# Side-chain replacements in a minibinder for a RidA family protein

The target is a bacterial RidA family protein.

Target sequence: MPASPFPHIYNTDQAPKAIGPYSQAAAAGDLLFISGQLPIDPQTGEFASGGIEERSRQCLNNVTAIAQAAETDLSRAVKVNIYLTDMGNFERVNRVYAEYFAGEPPARLAIQVAGLPKNADIEIEAVISL

Starting minibinder: GDDDDDANVRITVVKGDGYTLITVHFKGQPRPQAVVLRNKNDRASFVVRDADDRKKRARVRTSASPAEIEAAVREALR

Folding the sequences together gives this model.
């Protein structure tokens, strides 16, 4: 039987549930594409309290939890995109980011955007090797 | 040779607000692995990879101390 042409879909209750027409992650070949993660605590449904550091950790923890559902992790990340509503936060975000990507870090984009869903101040997406 | 396995891997366990972050870094590998556990889930089961890139399953209680969690991860990697 030929393999399915459709991408494999991953989900976990350890990251915020999809609340629209998207999956938490989808894989094609050896690459896992993780939807952008807002800084929402999956257990409360609320943004992580505190400053941009706590919200950055929440985003990265959500990405990590989704990768774990596919039995991979951030050490296999290929590309990470960081979207901020205020680039004045970049240095603080970057310090947290470095805790998750020690060693030889993946390719990266970090940009300022006009707005993010739910009026978030940060969103992080990743492409990870399986 | 079996007695230097602990020296070939650095494991860190950091407890944060509602979560535990575990990193696993084998000497010579370019990046550490990262695993997040939600502290409200008492039992956690997750995959880590050994030095040969083989998947190993670790099981911990999220209430355990960082040292106990590190020991469980080291045991899974043996």
């Amino acid at each position: 039987m030929p393999a399915s042409p459709f991408p494999h879909i991953y989900n976990t209750d350890q990251a915020p549930k999809a609340i629209g027409p998207y999956s938490q992650a989808a894989a094609a070949g050896d690459l896992l594409f993780i939807s952008g993660q807002l800084p929402i605590d999956p257990q409360t449904g609320e943004f992580a309290s505190g400053g941009i550091e706590e919200r950055s950790r929440q985003c990265l923890n959500n990405v990590t939890a989704i990768a774990q559902a596919a039995e991979t992790d951030l050490s296999r990340a290929v590309k990470v995109n960081i979207y901020l509503t205020d680039m004045g936060n970049f240095e603080r975000v970057n310090r947290v980011y470095a805790e998750y990507f020690a060693g030889e870090p993946p390719a990266r984009l970090a940009i300022q955007v006009a707005g993010l869903p739910k009026n978030a101040d940060i969103e992080i997406e990743a492409v990870i090797s399986l | 040779g079996d007695d230097d396995d602990d020296a070939n891997v650095r494991i860190t366990v950091v407890k944060g607000d509602g979560y535990t972050l575990i990193t696993v870094h084998f000497k010579g590998q370019p990046r550490p692995q990262a695993v997040v556990l939600r502290n409200k889930n008492d039992r956690a089961s997750f995959v880590v990879r050994d030095a040969d890139d083989r998947k190993k399953r670790a099981r911990v209680r999220t209430s355990a101390s960082p040292a106990e969690i590190e020991a469980a991860v080291r045991e899974a990697l043996r």

Every structure and outcome here comes from computation, so "stronger" and "weaker" describe predictions rather than measured affinities.

## Binder strands 3 and 4 and the loop between them

What does V47H do to the binder's predicted affinity? Binder V47, on strand 4, rests against target E71. The replacement lowers predicted affinity, and the starting sequence remains the working design. No reliable bound arrangement emerges for this candidate, so its contacts cannot be described. Valine suits a β-strand, and a larger, polar ring may fit poorly here.

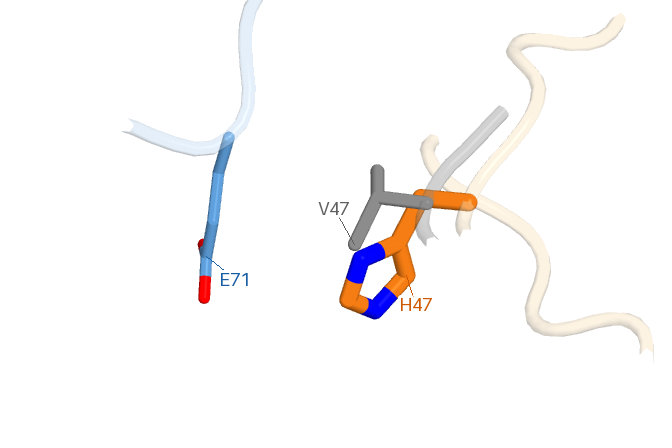
V47H beside target E71, with the old side chain in gray, the new one in orange and target residues in blue. In every panel, a dashed line is a polar contact in that particular model; the text counts only contacts that most of the models share.

Does A34V sacrifice predicted binding strength? Binder A34, on strand 3, only grazes target T64, Q68 and D73. No, predicted strength improves greatly, and this candidate becomes the working design. V34 lies against target L74, and its backbone hydrogen-bonds to target D73. Binder R31 loses contact with target P105, as does binder V36 with target A65. The branched, nonpolar side chain probably fills space that alanine left empty and steadies the strand.

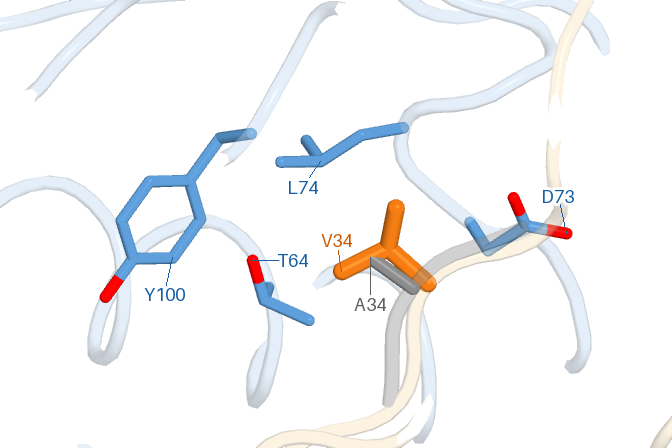
A34V with target T64, D73, L74 and Y100.

Does K40Q do anything to predicted binding at all? Binder K40 sits in the loop after strand 3 and touches target Q43. Not really: the prediction is neutral, and K40 stays. Glutamine touches the same target residue, which suggests that this contact does not need a positive charge.

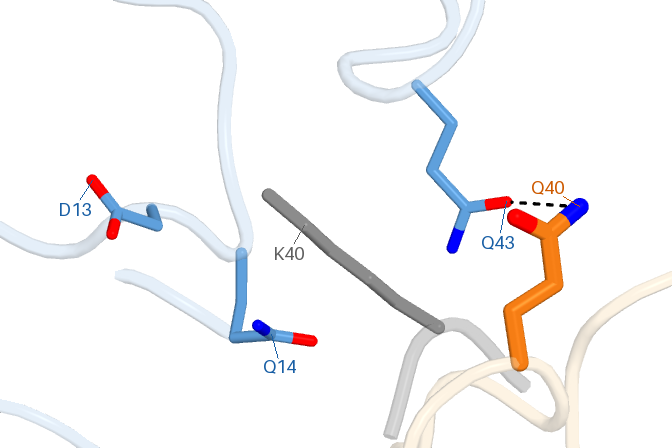
K40Q with target D13, Q14 and Q43.

How does V34Q stack up against the working design in predicted binding? Binder V34 has its side chain against target L74 and its backbone bonded to target D73. The candidate falls far behind, so valine is kept. Q34 gives up those contacts, instead hydrogen-bonding to the backbone of target E99 and leaning on target Y100. Binder V35 now meets target Q68, and binder V36 meets target A65. A long polar side chain seems to reach past the spot that compact valine fills, and the new contacts do not compensate.

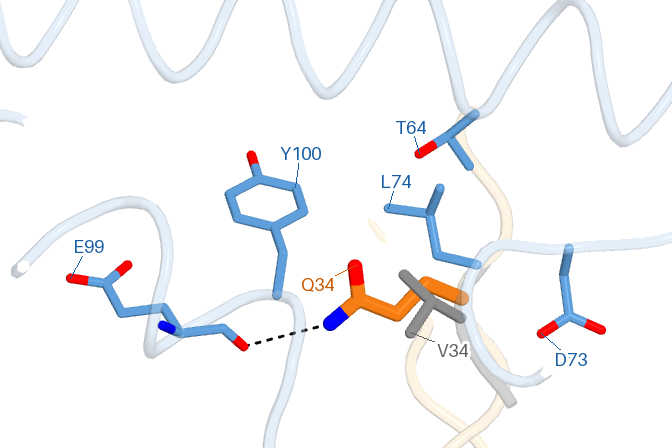
V34Q with target T64, D73, L74, E99 and Y100.

## Around target E71, N61 and Q43

What happens to modelled affinity with R49Y? Binder R49, on strand 4, hydrogen-bonds to the backbone of target E71 and lies near target R76, which is also positive. Modelled affinity drops sharply, and R49 is retained. Y49 still bonds to that backbone, the like-charge pairing is gone, and binder R31 regains contact with target P105. These contacts do not explain the loss.

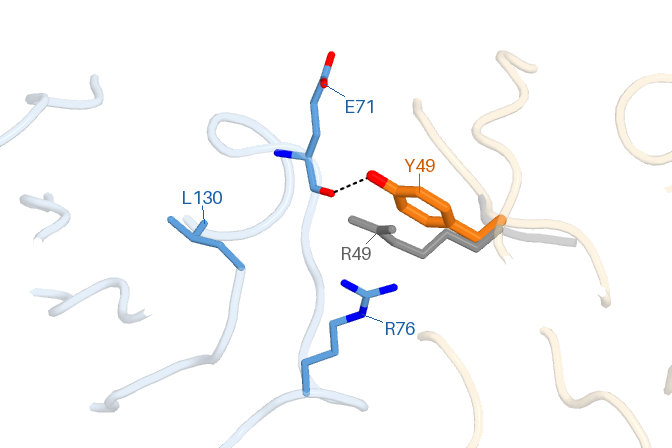
R49Y with target E71, R76 and L130.

Is any predicted strength given up with Y19F? Binder Y19, on strand 2, makes only glancing contact with target R57, N61 and Y100. No, predicted strength is preserved, and with no clear gain the working design keeps tyrosine. F19 settles against target R57. Phenylalanine is tyrosine without its hydroxyl, so that group appears to contribute little.

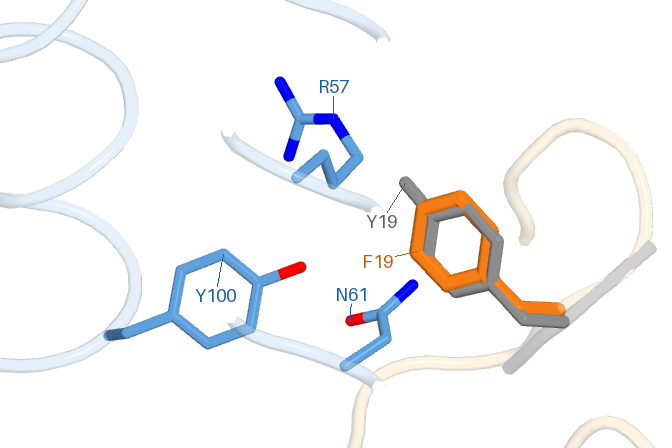
Y19F with target R57, N61 and Y100.

Does R49D affect computed binding? This replacement reverses the charge of the binder arginine that bonds to the backbone of target E71 and neighbors target R76. Yes, it weakens computed binding greatly and is set aside. D49 holds no lasting contact with the target. Binder K55 also trades its salt bridge with target E71 for a hydrogen bond to that residue's backbone. Aspartate is probably too short, and may disturb the charges around target E71. With tyrosine also faring badly, arginine's combination of reach and charge seems to matter more than its proximity to another arginine.

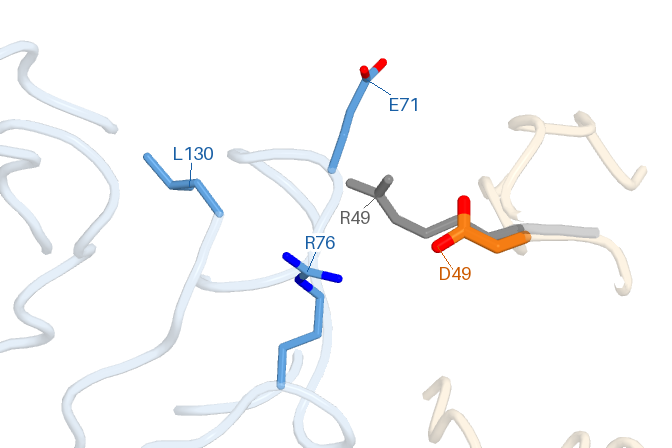
R49D with target E71, R76 and L130.

Where does N39S stand against the working design in predicted binding? Binder N39, in the loop, just brushes target Q43. The two are roughly level, and N39 stays. Serine brushes the same residue just as lightly, so there is probably little to gain or lose in exchanging these small polar side chains.

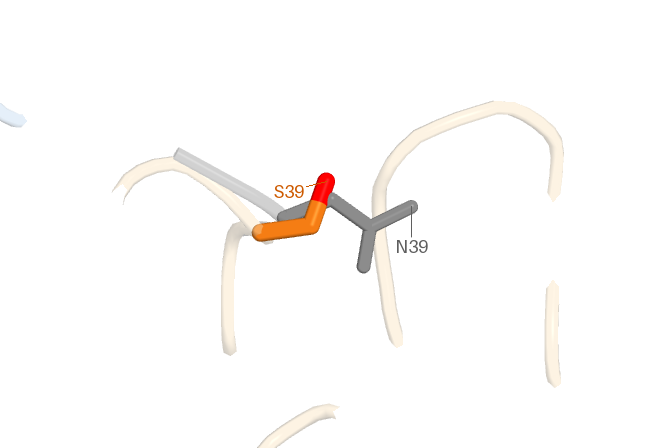
N39S, with no target residue near enough to be drawn.

What does Y19R do to expected affinity? It replaces the binder ring that skims target R57, N61 and Y100 with a flexible, positive side chain. It lowers expected affinity by a wide margin, and tyrosine remains. R19 hydrogen-bonds to target Q58 and presses against target N61, but binder V34 loses target L74 and binder R38 no longer rests on target N61. A positive charge may be unwelcome near target R57, and the loss of the ring may unsettle neighboring contacts.

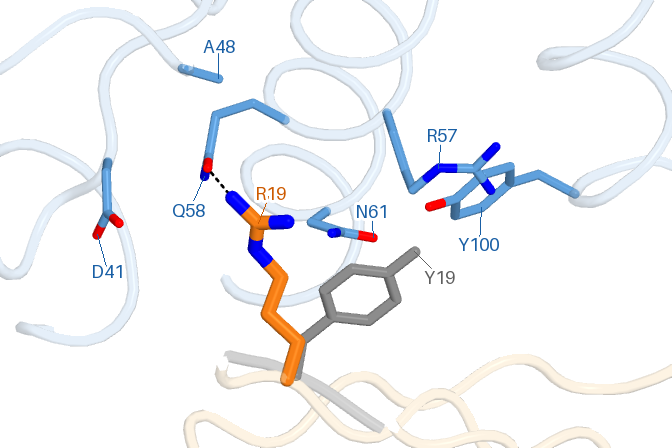
Y19R with target R57, Q58, N61 and Y100 among the residues drawn.

## The binder loop near target Q14, and strand 3

Does R38M cost any predicted binding strength? Binder R38, in the loop, hydrogen-bonds to target N62 and the backbone of target Q14, and lies against target P42 and N61. No, predicted strength holds, though the working design keeps R38 for now. M38 rests against target Q14 and N61 without those hydrogen bonds. A long uncharged side chain can apparently stand in for arginine here.

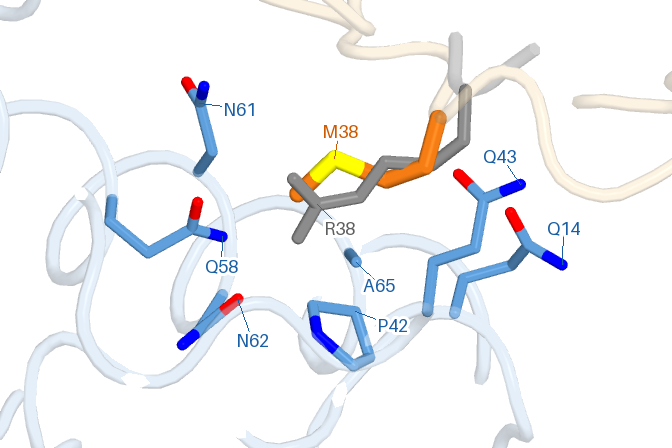
R38M with target Q14, P42, N61 and N62 among the residues drawn.

Does R38Q make any difference to modelled binding? It puts a neutral amide in place of the binder arginine that contacts target Q14, P42, N61 and N62. Yes, it strengthens modelled binding, and this candidate becomes the working design, carrying A34V+R38Q. Q38 keeps arginine's contacts, adds a hydrogen bond to target Q58, and bonds through its own backbone to target Q43. Binder N39 now touches target Q14 and binder F46 touches target Q68, while the backbone hydrogen bond to target Q68 passes from binder V36 to binder V47. An amide can both donate and accept hydrogen bonds, which probably suits this amide-rich patch of the target.

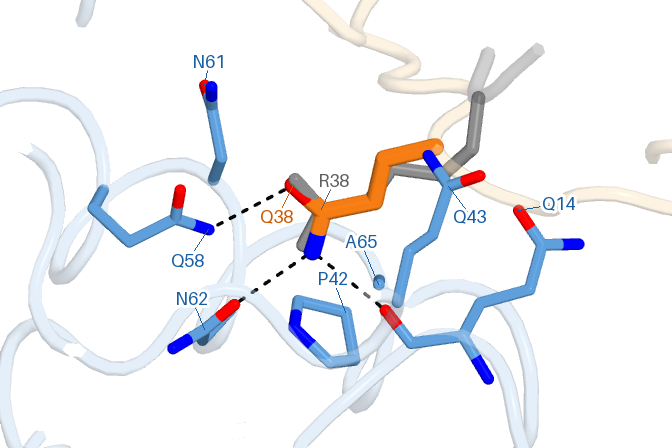
R38Q with target Q14, P42, Q43, Q58, N61 and N62 among the residues drawn.

How does Q33Y compare with the working design in predicted binding? Binder Q33, on strand 3, lies against target D73. The candidate comes in behind, and Q33 is kept. Y33 still touches target D73, but binder F46 comes away from target Q68, and binder R49 no longer rests on target R76. The bulky ring may shift how the neighboring strand meets the target.

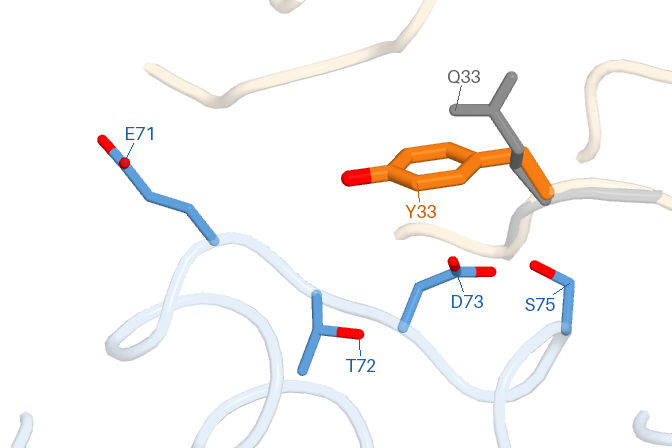
Q33Y with target E71, T72, D73 and S75.

What effect does N41K have on computed affinity? Binder N41, in the loop, has no persistent target contact in the working design. Nothing meaningful happens: computed affinity holds steady, and N41 stays. K41 does form a salt bridge with target D13. Such a pair on a loop may be too exposed to add much, since water competes for both charges.

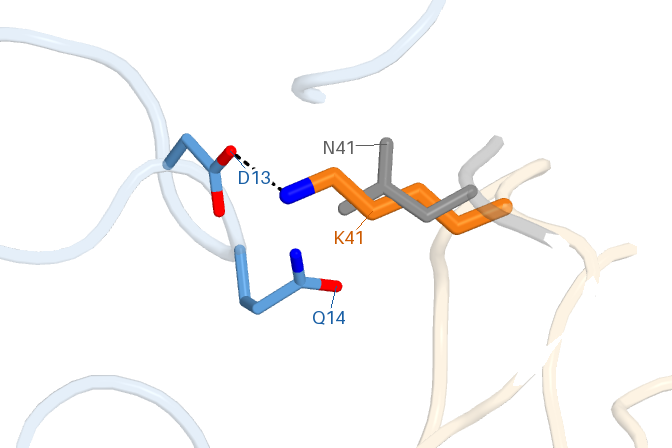
N41K with target D13 and Q14.

Does Q38S sacrifice predicted strength? Binder Q38 hydrogen-bonds with target Q14, Q43, Q58 and N62 and lies against target P42 and N61. Yes, a great deal of predicted strength is lost, so glutamine remains. S38 only grazes target Q43. Binder Y19, which touches target N61 in the working design, loses that contact, and binder N39 loses target Q14. Arginine, methionine and glutamine all reach into this patch, whereas serine is polar but probably too short.

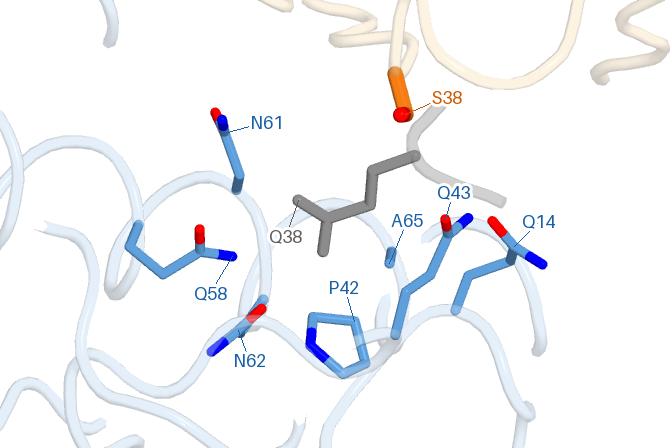
Q38S with target Q14, P42, Q43, Q58, N61 and N62 among the residues drawn.

## Binder strand 2

Does L21A change predicted binding at all? Binder L21, on strand 2, sits against the ring of target Y100. Yes, it weakens predicted binding severely, and leucine is retained. A21 makes no stable contact with the target. Binder Y19 loses target N61 and binder V34 loses both target D73 and L74, although binder N41 picks up a hydrogen bond to target Q14. Leucine's nonpolar bulk likely covers the tyrosine and helps hold the nearby binder residues in place.

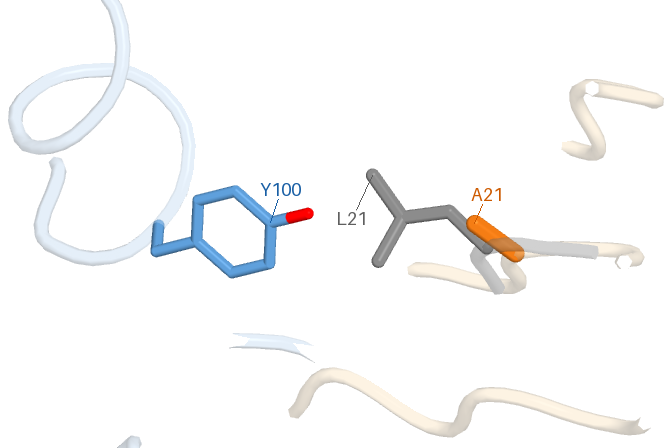
L21A beside target Y100.

How does Y19K measure up to the working design in modelled binding? Binder Y19 now rests against target R57 and N61. The candidate trails far behind and is not adopted. K19 only skims target D41, Q58 and N61. Binder L21 loses target Y100, and binder V34 loses target D73 and L74. Binder R31 gains contact with target G103 and P105, and binder Q38 gains a hydrogen bond to target Q43, evidently without making up the difference. Together with the phenylalanine and arginine candidates, this suggests that the position prefers an aromatic ring to a flexible positive side chain.

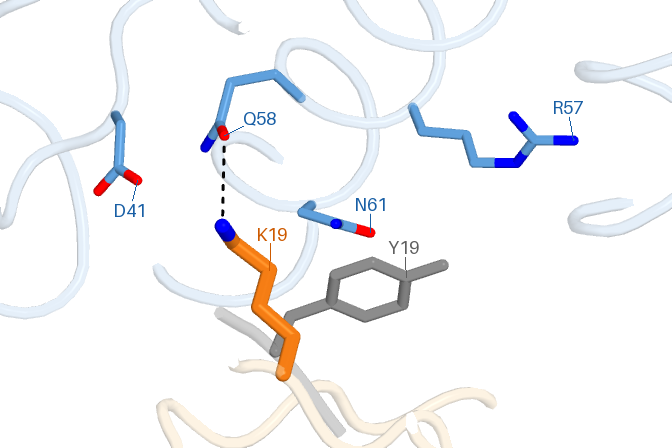
Y19K with target D41, R57, Q58 and N61.

## What this target wants from a binder

The best design carries A34V+R38Q. It is predicted to bind far better than the starting design, and its interface is modelled with confidence.

Final minibinder: GDDDDDANVRITVVKGDGYTLITVHFKGQPRPQVVVLQNKNDRASFVVRDADDRKKRARVRTSASPAEIEAAVREALR

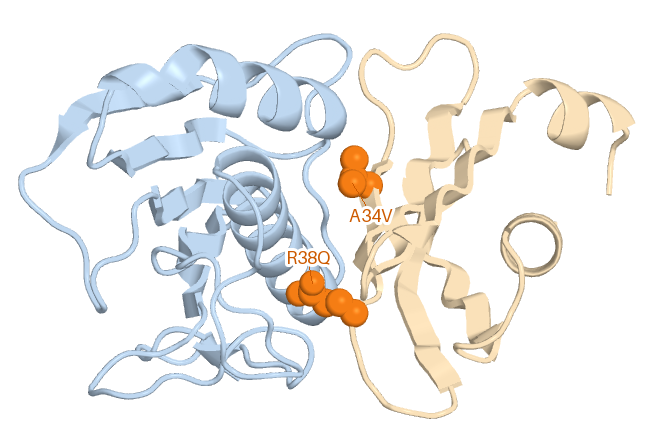
The whole final complex, with the target in pale blue, the binder in pale orange and the side chains that differ from the start as orange spheres.

The predictions favor nonpolar contact with target L74 and Y100, supplied by a compact valine at binder position 34 and a leucine at 21. Beside them, binder position 19 does best with an aromatic ring, either tyrosine or phenylalanine, near target R57 and N61.

At binder position 38, they favor a side chain long enough to reach target Q14 and N61. Glutamine leads those tried and also hydrogen-bonds to target Q58 and N62. Around target E71 and D73, they favor keeping binder R49, V47 and Q33.

The modelled interface also includes binder P30 and R31 against the target loop around E104, salt bridges from binder K55 and R57 to target E71, and another from binder D53 to target R76. These binder residues were never replaced, so their individual importance is untested. Binder positions 39, 40 and 41 each tolerate the replacement tried, without benefit.

The predictions argue against a positive side chain at binder position 19, a very short one at 21 or 38, and glutamine at 34. They also disfavor tyrosine at 33, histidine at 47, and tyrosine or aspartate at 49. A new hydrogen bond or salt bridge does not by itself ensure better predicted binding, especially when nearby nonpolar contacts are lost.